Mutating a minibinder against PurS

The target is the PurS subunit of phosphoribosylformylglycinamidine synthase from Atribacterota, with this sequence: MRFRGKIVITLKPGVFDPQGVTIKSALHSLGYQETDEVKTGKYFEINLDSNNLDTAQKRLEEMCDQLLANPVIENFHFTVEPSDN

The starting design is a 92-residue minibinder: SNISEEQYEEIKERVEEIADIEDIEEALEELEDLAYETRELKGLKQLFVNAQAKILEEAKEKGFDLEKVYTVFINISDIQGEGPIEAALRNQ

Here is the predicted structure of the unmutated complex.
């Protein structure tokens, strides 16, 4: 069966985001002075074959733990659903 | 795995030594260097996660600049995400 995972990875609260700081400065330079905080993150869409939804969820969690996220500084959240594609 | 048990144990020993370095800035520098040197090897992530957690707790206790700590941890995450991709591309 085909499944699609949609994964959002964000920095934990209080973790310094150097890219976010740089982007904020760039936005101020372009005239968007109302910008207060910019936080960056990662987004992944992963299509996979799996026997069932429970297995697909477990494999996506493993991918986050093993590669996609650093648990010291990041949280991850994902949804997975059957895919006809 | 892509590494031998002997390589794993050598790297584990080194990672644990780094996590015990009292000078936080030195520990961060050594850990980042080791992450880069081993970036194409599989199975090392939990070792680095454990070391990062230990260094972070020590940095908090000593009042070390946490912005420097998090910047290095973000760099390590980038190194470890890119290394396997670089290895896969070279095998094409």
């Amino acid at each position: 069966m085909r499944f699609r995972g949609k994964i959002v990875i964000t920095l934990k609260p209080g973790v310094f985001d150097p890219q976010g700081v740089t982007i904020k400065s760039a936005l101020h330079s372009l005239g968007y002075q109302e910008t207060d905080e910019v936080k960056t993150g990662k987004y992944f869409e992963i299509n996979l074959d799996s026997n069932n939804l429970d297995t697909a969820q477990k494999r996506l969690e493993e991918m986050c733990d093993q590669l996609l996220a650093n648990p010291v500084i990041e949280n991850f959240h994902f949804t997975v659903e059957p895919s006809d594609n | 795995s892509n590494i031998s048990e002997e390589q794993y144990e050598e790297i584990k020993e080194r990672v644990e030594e780094i996590a015990d370095i009292e000078d936080i800035e030195e520990a961060l520098e050594e850990l980042e260097d080791l992450a880069y040197e081993t970036r194409e090897l599989k199975g090392l992530k939990q070792l680095f996660v454990n070391a990062q957690a230990k260094i972070l707790e020590e940095a908090k206790e000593k009042g070390f600049d946490l912005e420097k700590v998090y910047t290095v941890f973000i760099n390590i995450s980038d190194i470890q995400g890119e290394g396997p991709i670089e290895a896969a591309l070279r095998n094409q």

The site consists largely of target loops. Binder helix 3 meets the stretch from target D65 to V72, while binder helix 4 covers a hydrophobic patch formed by target L11, V15, F16, P18, V72 and I73. All structures and effects described here are unverified predictions from a structural model. Each step mutates the best design so far, called the incumbent, and is judged against it. Mutations always refer to the binder.

1. The first step is K45->N/Y70->L. Binder K45, on helix 3, hydrogen-bonds to the backbone of target D65 and A69, while binder Y70, on helix 4, rests against target V15 and F16. For this pair, the model expects binding to fall, and the starting design stays. No reliable pose emerges. Asparagine may be too short to stand in for lysine, but either mutation could be responsible.

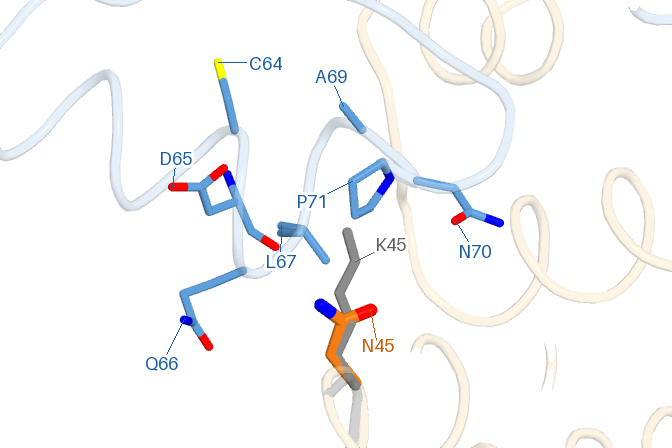
K45->N, overlaid on the earlier pose near target D65, Q66 and A69, with the old side chain in gray, the new one in orange and target residues in blue. Here and below, any dashes link polar atoms that lie close in one sampled model; the text follows the consensus of the predictions, so the two can differ.

2. L56->F/P84->K changes marginal contacts: binder L56, on helix 3, grazes target V72, and binder P84, on helix 4, grazes target L67. For this variant, the predicted affinity declines, so it is dropped. The model cannot place it with confidence, and such faint original contacts do little to explain the loss.

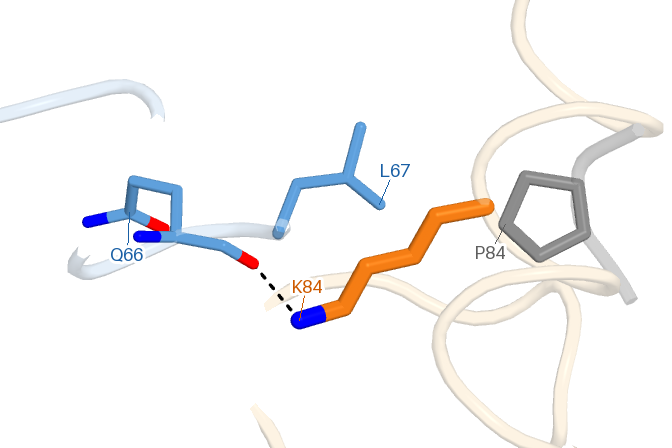
P84->K beside target Q66 and L67.

3. Q52->Y replaces a helix 3 glutamine that hydrogen-bonds to target N70 and lies against target V72. Relative to the incumbent, the mutation is predicted to weaken the association greatly, and it is discarded. The binding geometry becomes uncertain. A rigid aromatic ring probably cannot fit this space and reproduce the amide's hydrogen bond.

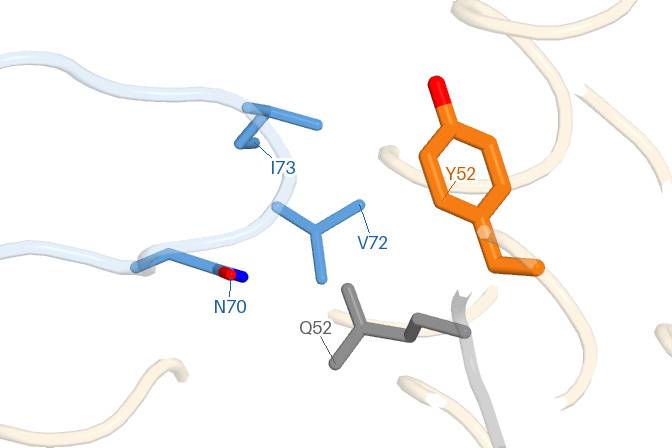
Q52->Y with target N70, V72 and I73.

4. Q52->E/T71->N alters the same partner of target N70, together with a helix 4 threonine that touches target P18. In the model, this variant performs far worse than the incumbent and is set aside, with no dependable pose. Glutamate keeps glutamine's shape but gains a charge and loses its hydrogen-bond donor, which may matter here, although the second mutation could also contribute.

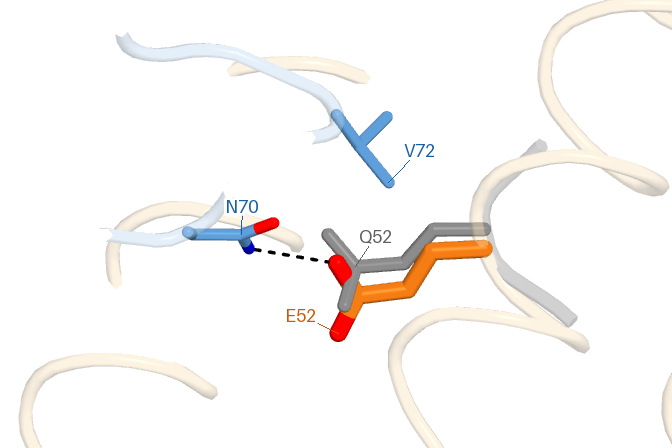
Q52->E next to target N70 and V72.

5. I74->N changes a helix 4 isoleucine nestled against target L11 and I73. The predicted effect is unfavorable for binding, and isoleucine stays. The new contacts cannot be read reliably, but a polar amide is likely a poor match for these hydrocarbon side chains, which offer no hydrogen bonds in place of those it makes with water.

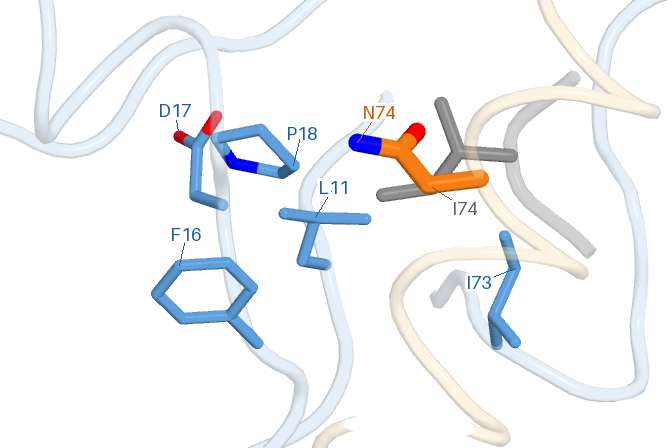
I74->N among target L11, F16, P18 and I73.

6. F73->R replaces the helix 4 phenylalanine that covers target V72 and I73. The model expects binding to fall sharply, so the incumbent is unchanged. There is no convincing pose, and a plausible cause is the cost of burying a positive charge against a hydrophobic surface.

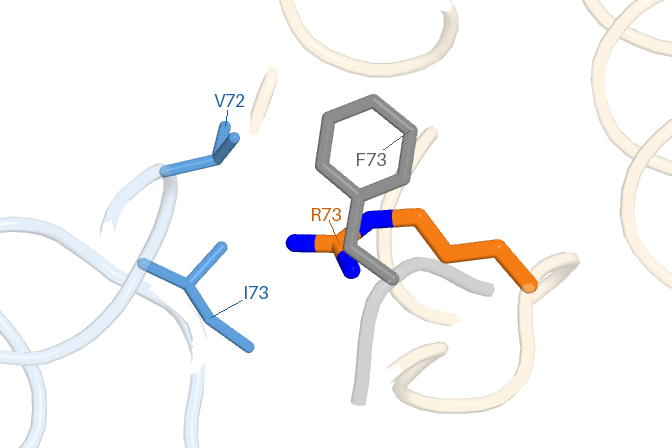
F73->R, overlaid on the earlier pose beside target V72 and I73.

7. Y70->F removes the hydroxyl from the ring that lies on target V15 and F16. For this variant, the predicted affinity holds about steady, and the incumbent keeps tyrosine. Phenylalanine touches the same residues, suggesting that the hydroxyl adds little.

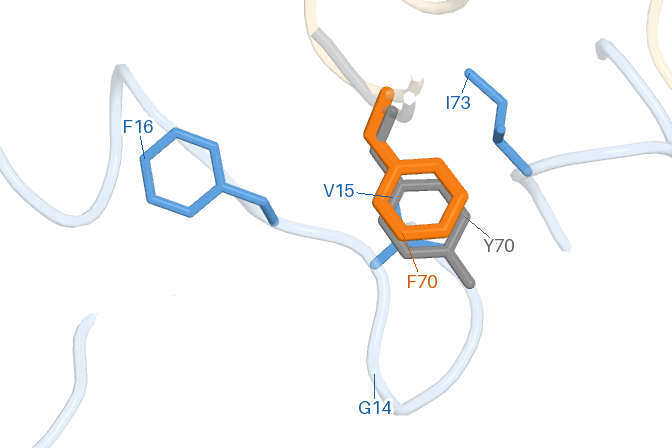
Y70->F with target G14, V15, F16 and I73.

8. S77->Q lengthens a helix 4 residue that only brushes target N70 and I73. Relative to the incumbent, it strengthens the modelled association and is carried forward. Glutamine hydrogen-bonds to the backbone of target L67, L68 and N70 and fits against target A69 and N70. Its reach probably lets it satisfy backbone groups that serine could not, outweighing the loss of contact between binder K45 and target D65.

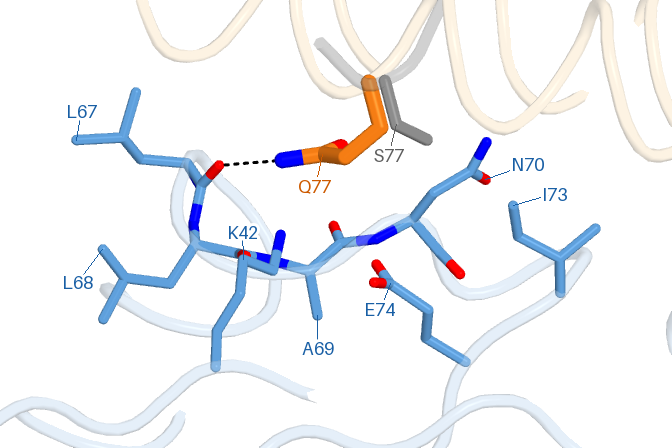
S77->Q alongside target L67, L68, A69 and N70.

9. K62->E reverses the charge of a helix 3 residue that has no lasting contact with the target. The variant is predicted to perform on par with the incumbent and is not adopted. Glutamate does not engage the target either, which probably explains the indifference.

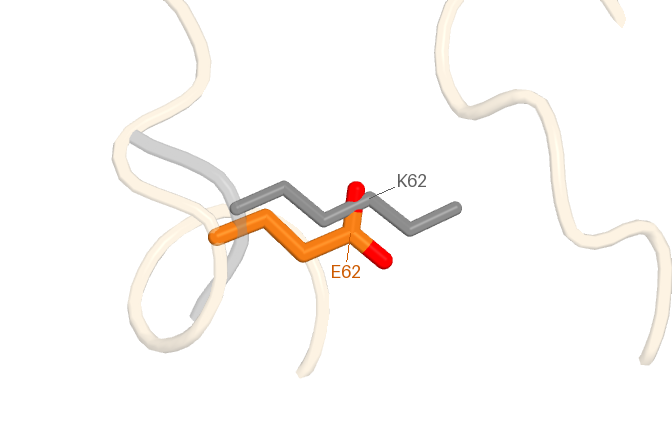
K62->E, with no target residue near enough to be drawn.

10. Y70->E/E82->S pairs mutations on helix 4, where the tyrosine contacts target V15 and F16 and the glutamate has no consistent partner on the target. The computed effect is favorable for binding, and both mutations join the incumbent. Binder E70 still touches target V15 and now hydrogen-bonds to the backbone of target F16, while binder S82 remains unengaged. The new bond is a plausible source of the gain, though neither mutation is tested alone.

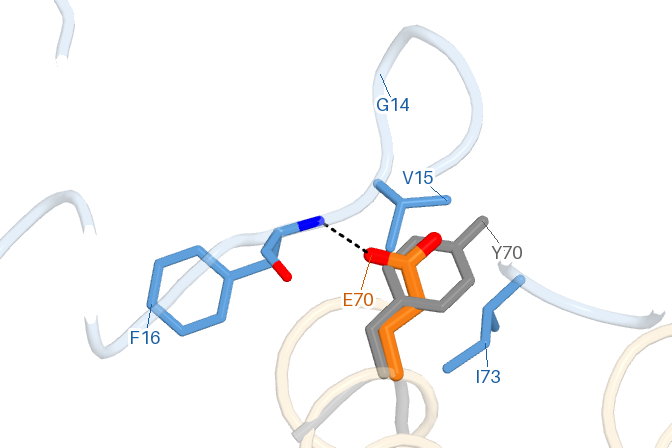
Y70->E near target G14, V15 and F16.

11. Q52->Y is now applied to the updated incumbent, in which the glutamine still bonds to target N70 and touches target V72. The model expects binding to fall steeply, and glutamine is retained. As in step 3, the pose is unresolved, so the gains on helix 4 apparently cannot make up for this replacement.

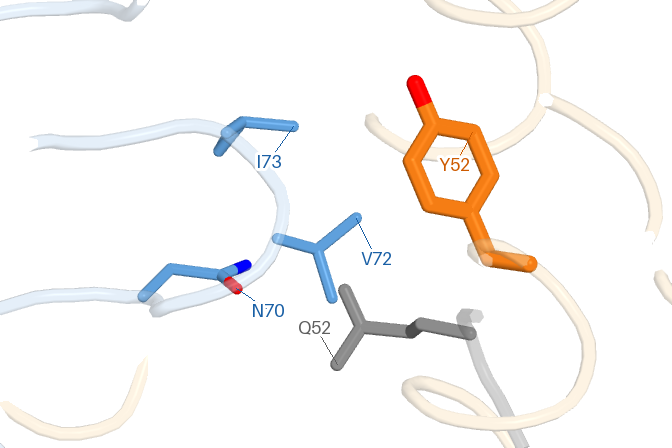
Q52->Y beside target N70, V72 and I73.

12. K45->N, this time alone, replaces a lysine that hydrogen-bonds to the backbone of target A69. The predicted affinity declines greatly, and the mutation is rejected. Asparagine bonds to the backbone of target D65 instead and leans on target Q66. Elsewhere, binder F73 loses its backbone hydrogen bond to target N70, and binder P84 parts from target L67. Lysine's reach may therefore help seat the binder along this whole loop.

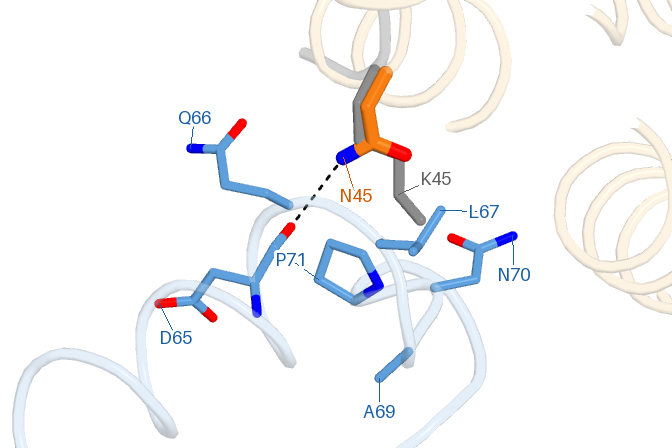
K45->N with target D65, Q66, A69 and N70.

13. E67->Y/F73->M acts on helix 4. Binder E67 lies against target F16, while binder F73 covers target V72 and I73 and bonds through its backbone to target N70. Relative to the incumbent, the pair greatly weakens the predicted association and is dropped. Both new residues keep the same partners, so the contacts alone do not explain the loss.

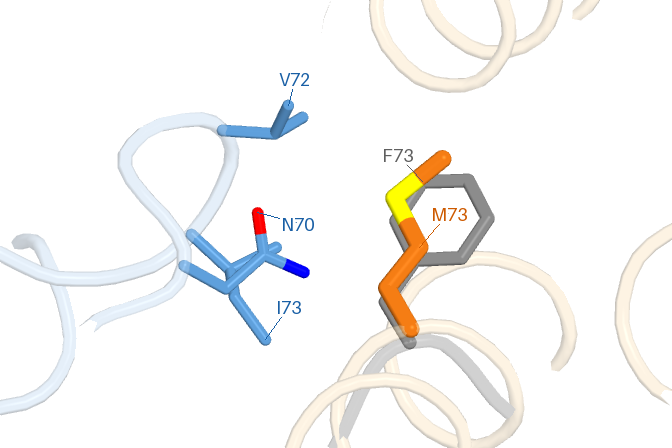
F73->M near target N70, V72 and I73.

14. F73->L/Q77->Y replaces that same phenylalanine and the glutamine bonded to the backbone of target L67, L68 and N70. The variant is expected to perform far worse than the incumbent, which stays in place. No trustworthy pose is available. Tyrosine probably cannot mimic the amide's bonding, and leucine may cover the hydrophobic patch less well, but their effects cannot be separated.

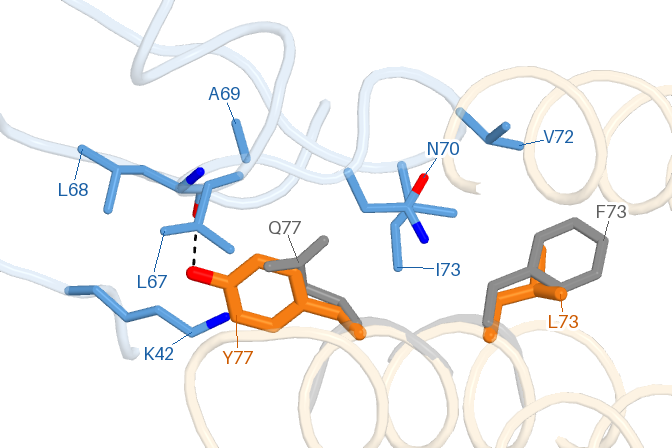
F73->L/Q77->Y with target L67, L68, N70, V72 and I73.

15. G81->L adds a side chain at a helix 4 position that scarcely reaches target L67. The modelled effect is favorable for binding, and the variant becomes the incumbent. Leucine settles against target K42, L67 and L68, although binder P84 loses its contact with target L67. The gain likely comes from burying more nonpolar surface, and leucine also tends to stabilize a helix better than glycine does.

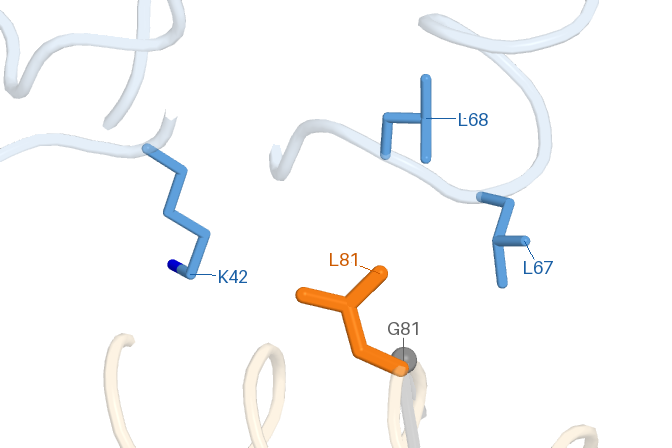
G81->L beside target K42, L67 and L68.

16. E67->W/F73->V enlarges the residue touching target F16 and shrinks the one covering target V72 and I73. The model expects binding to fall a long way, and neither mutation is kept. Those contacts persist, but the hydrogen bonds to target N70 from binder positions 73 and 77 disappear, and binder L81 leaves target K42 and L68. This suggests a shift in how helix 4 sits, which either mutation might cause.

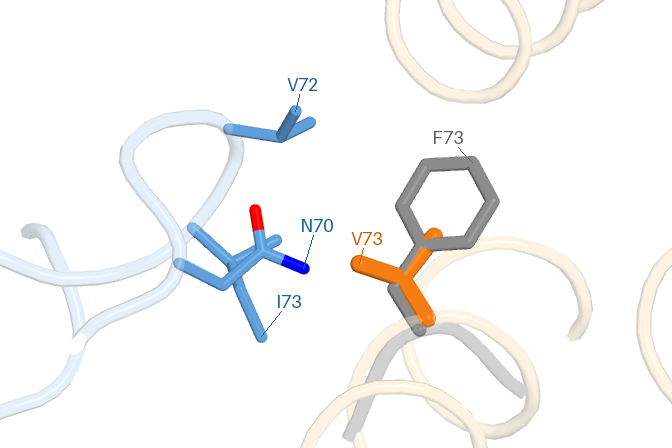
F73->V with target N70, V72 and I73.

17. E67->I changes only the glutamate lying against target F16. For this variant, the predicted affinity declines, and glutamate stays. Isoleucine touches the same ring, so the contacts leave the cause open. Evidently, a hydrophobic neighbor does not always call for a more hydrophobic side chain.

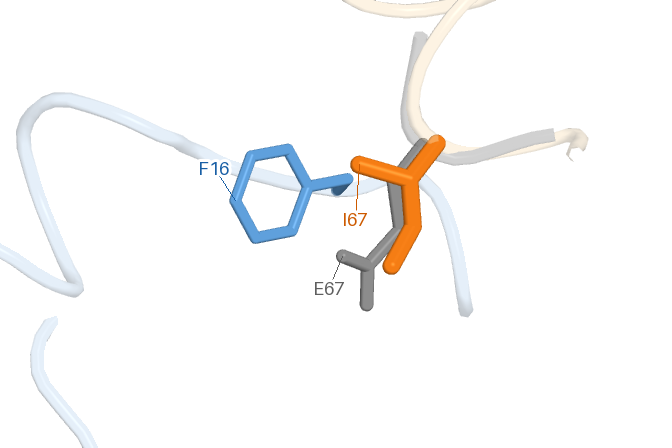
E67->I next to target F16.

The best design carries Y70->E/S77->Q/G81->L/E82->S. It is predicted to bind far better than the starting design, and its interface is modelled with confidence.

Its sequence is: SNISEEQYEEIKERVEEIADIEDIEEALEELEDLAYETRELKGLKQLFVNAQAKILEEAKEKGFDLEKVETVFINIQDIQLSGPIEAALRNQ

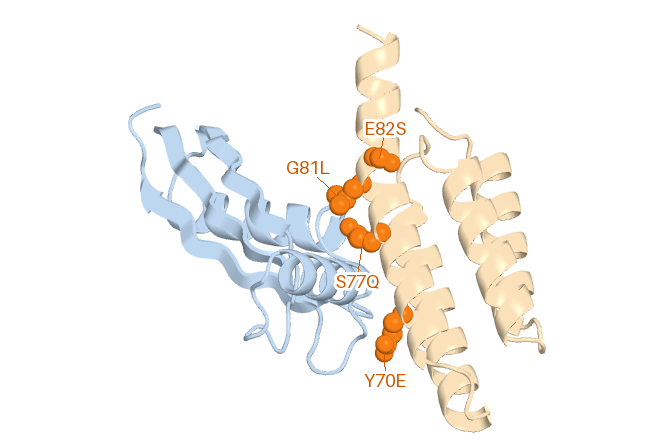
The final complex, with the target in pale blue, the binder in pale orange and the side chains that differ from the start as orange spheres.

The predictions favor a binder that hydrogen-bonds to the target loop from L67 to N70 and covers the hydrophobic surface around it. Long polar side chains suit the first task: binder K45 reaches the backbone of target A69, binder Q52 pairs with target N70, and binder Q77 engages the backbone of target L67, L68 and N70. Sizeable nonpolar side chains suit the second: binder F73 on target V72 and I73, binder I74 on target L11, P18 and I73, and binder L81 on target K42, L67 and L68.

Near target F16, the favored design has glutamate at binder positions 67 and 70, and the latter does not need an aromatic ring. In the final model, binder V49 also touches target P71 and binder D78 forms a salt bridge with target K42, though no step tests either.

The predictions argue against asparagine at binder position 45 or 74, tyrosine at 52, arginine at 73 and isoleucine at 67. Every variant lacking binder F73 is predicted to bind far worse, so although most of them carry a second mutation, the predictions favor keeping that phenylalanine.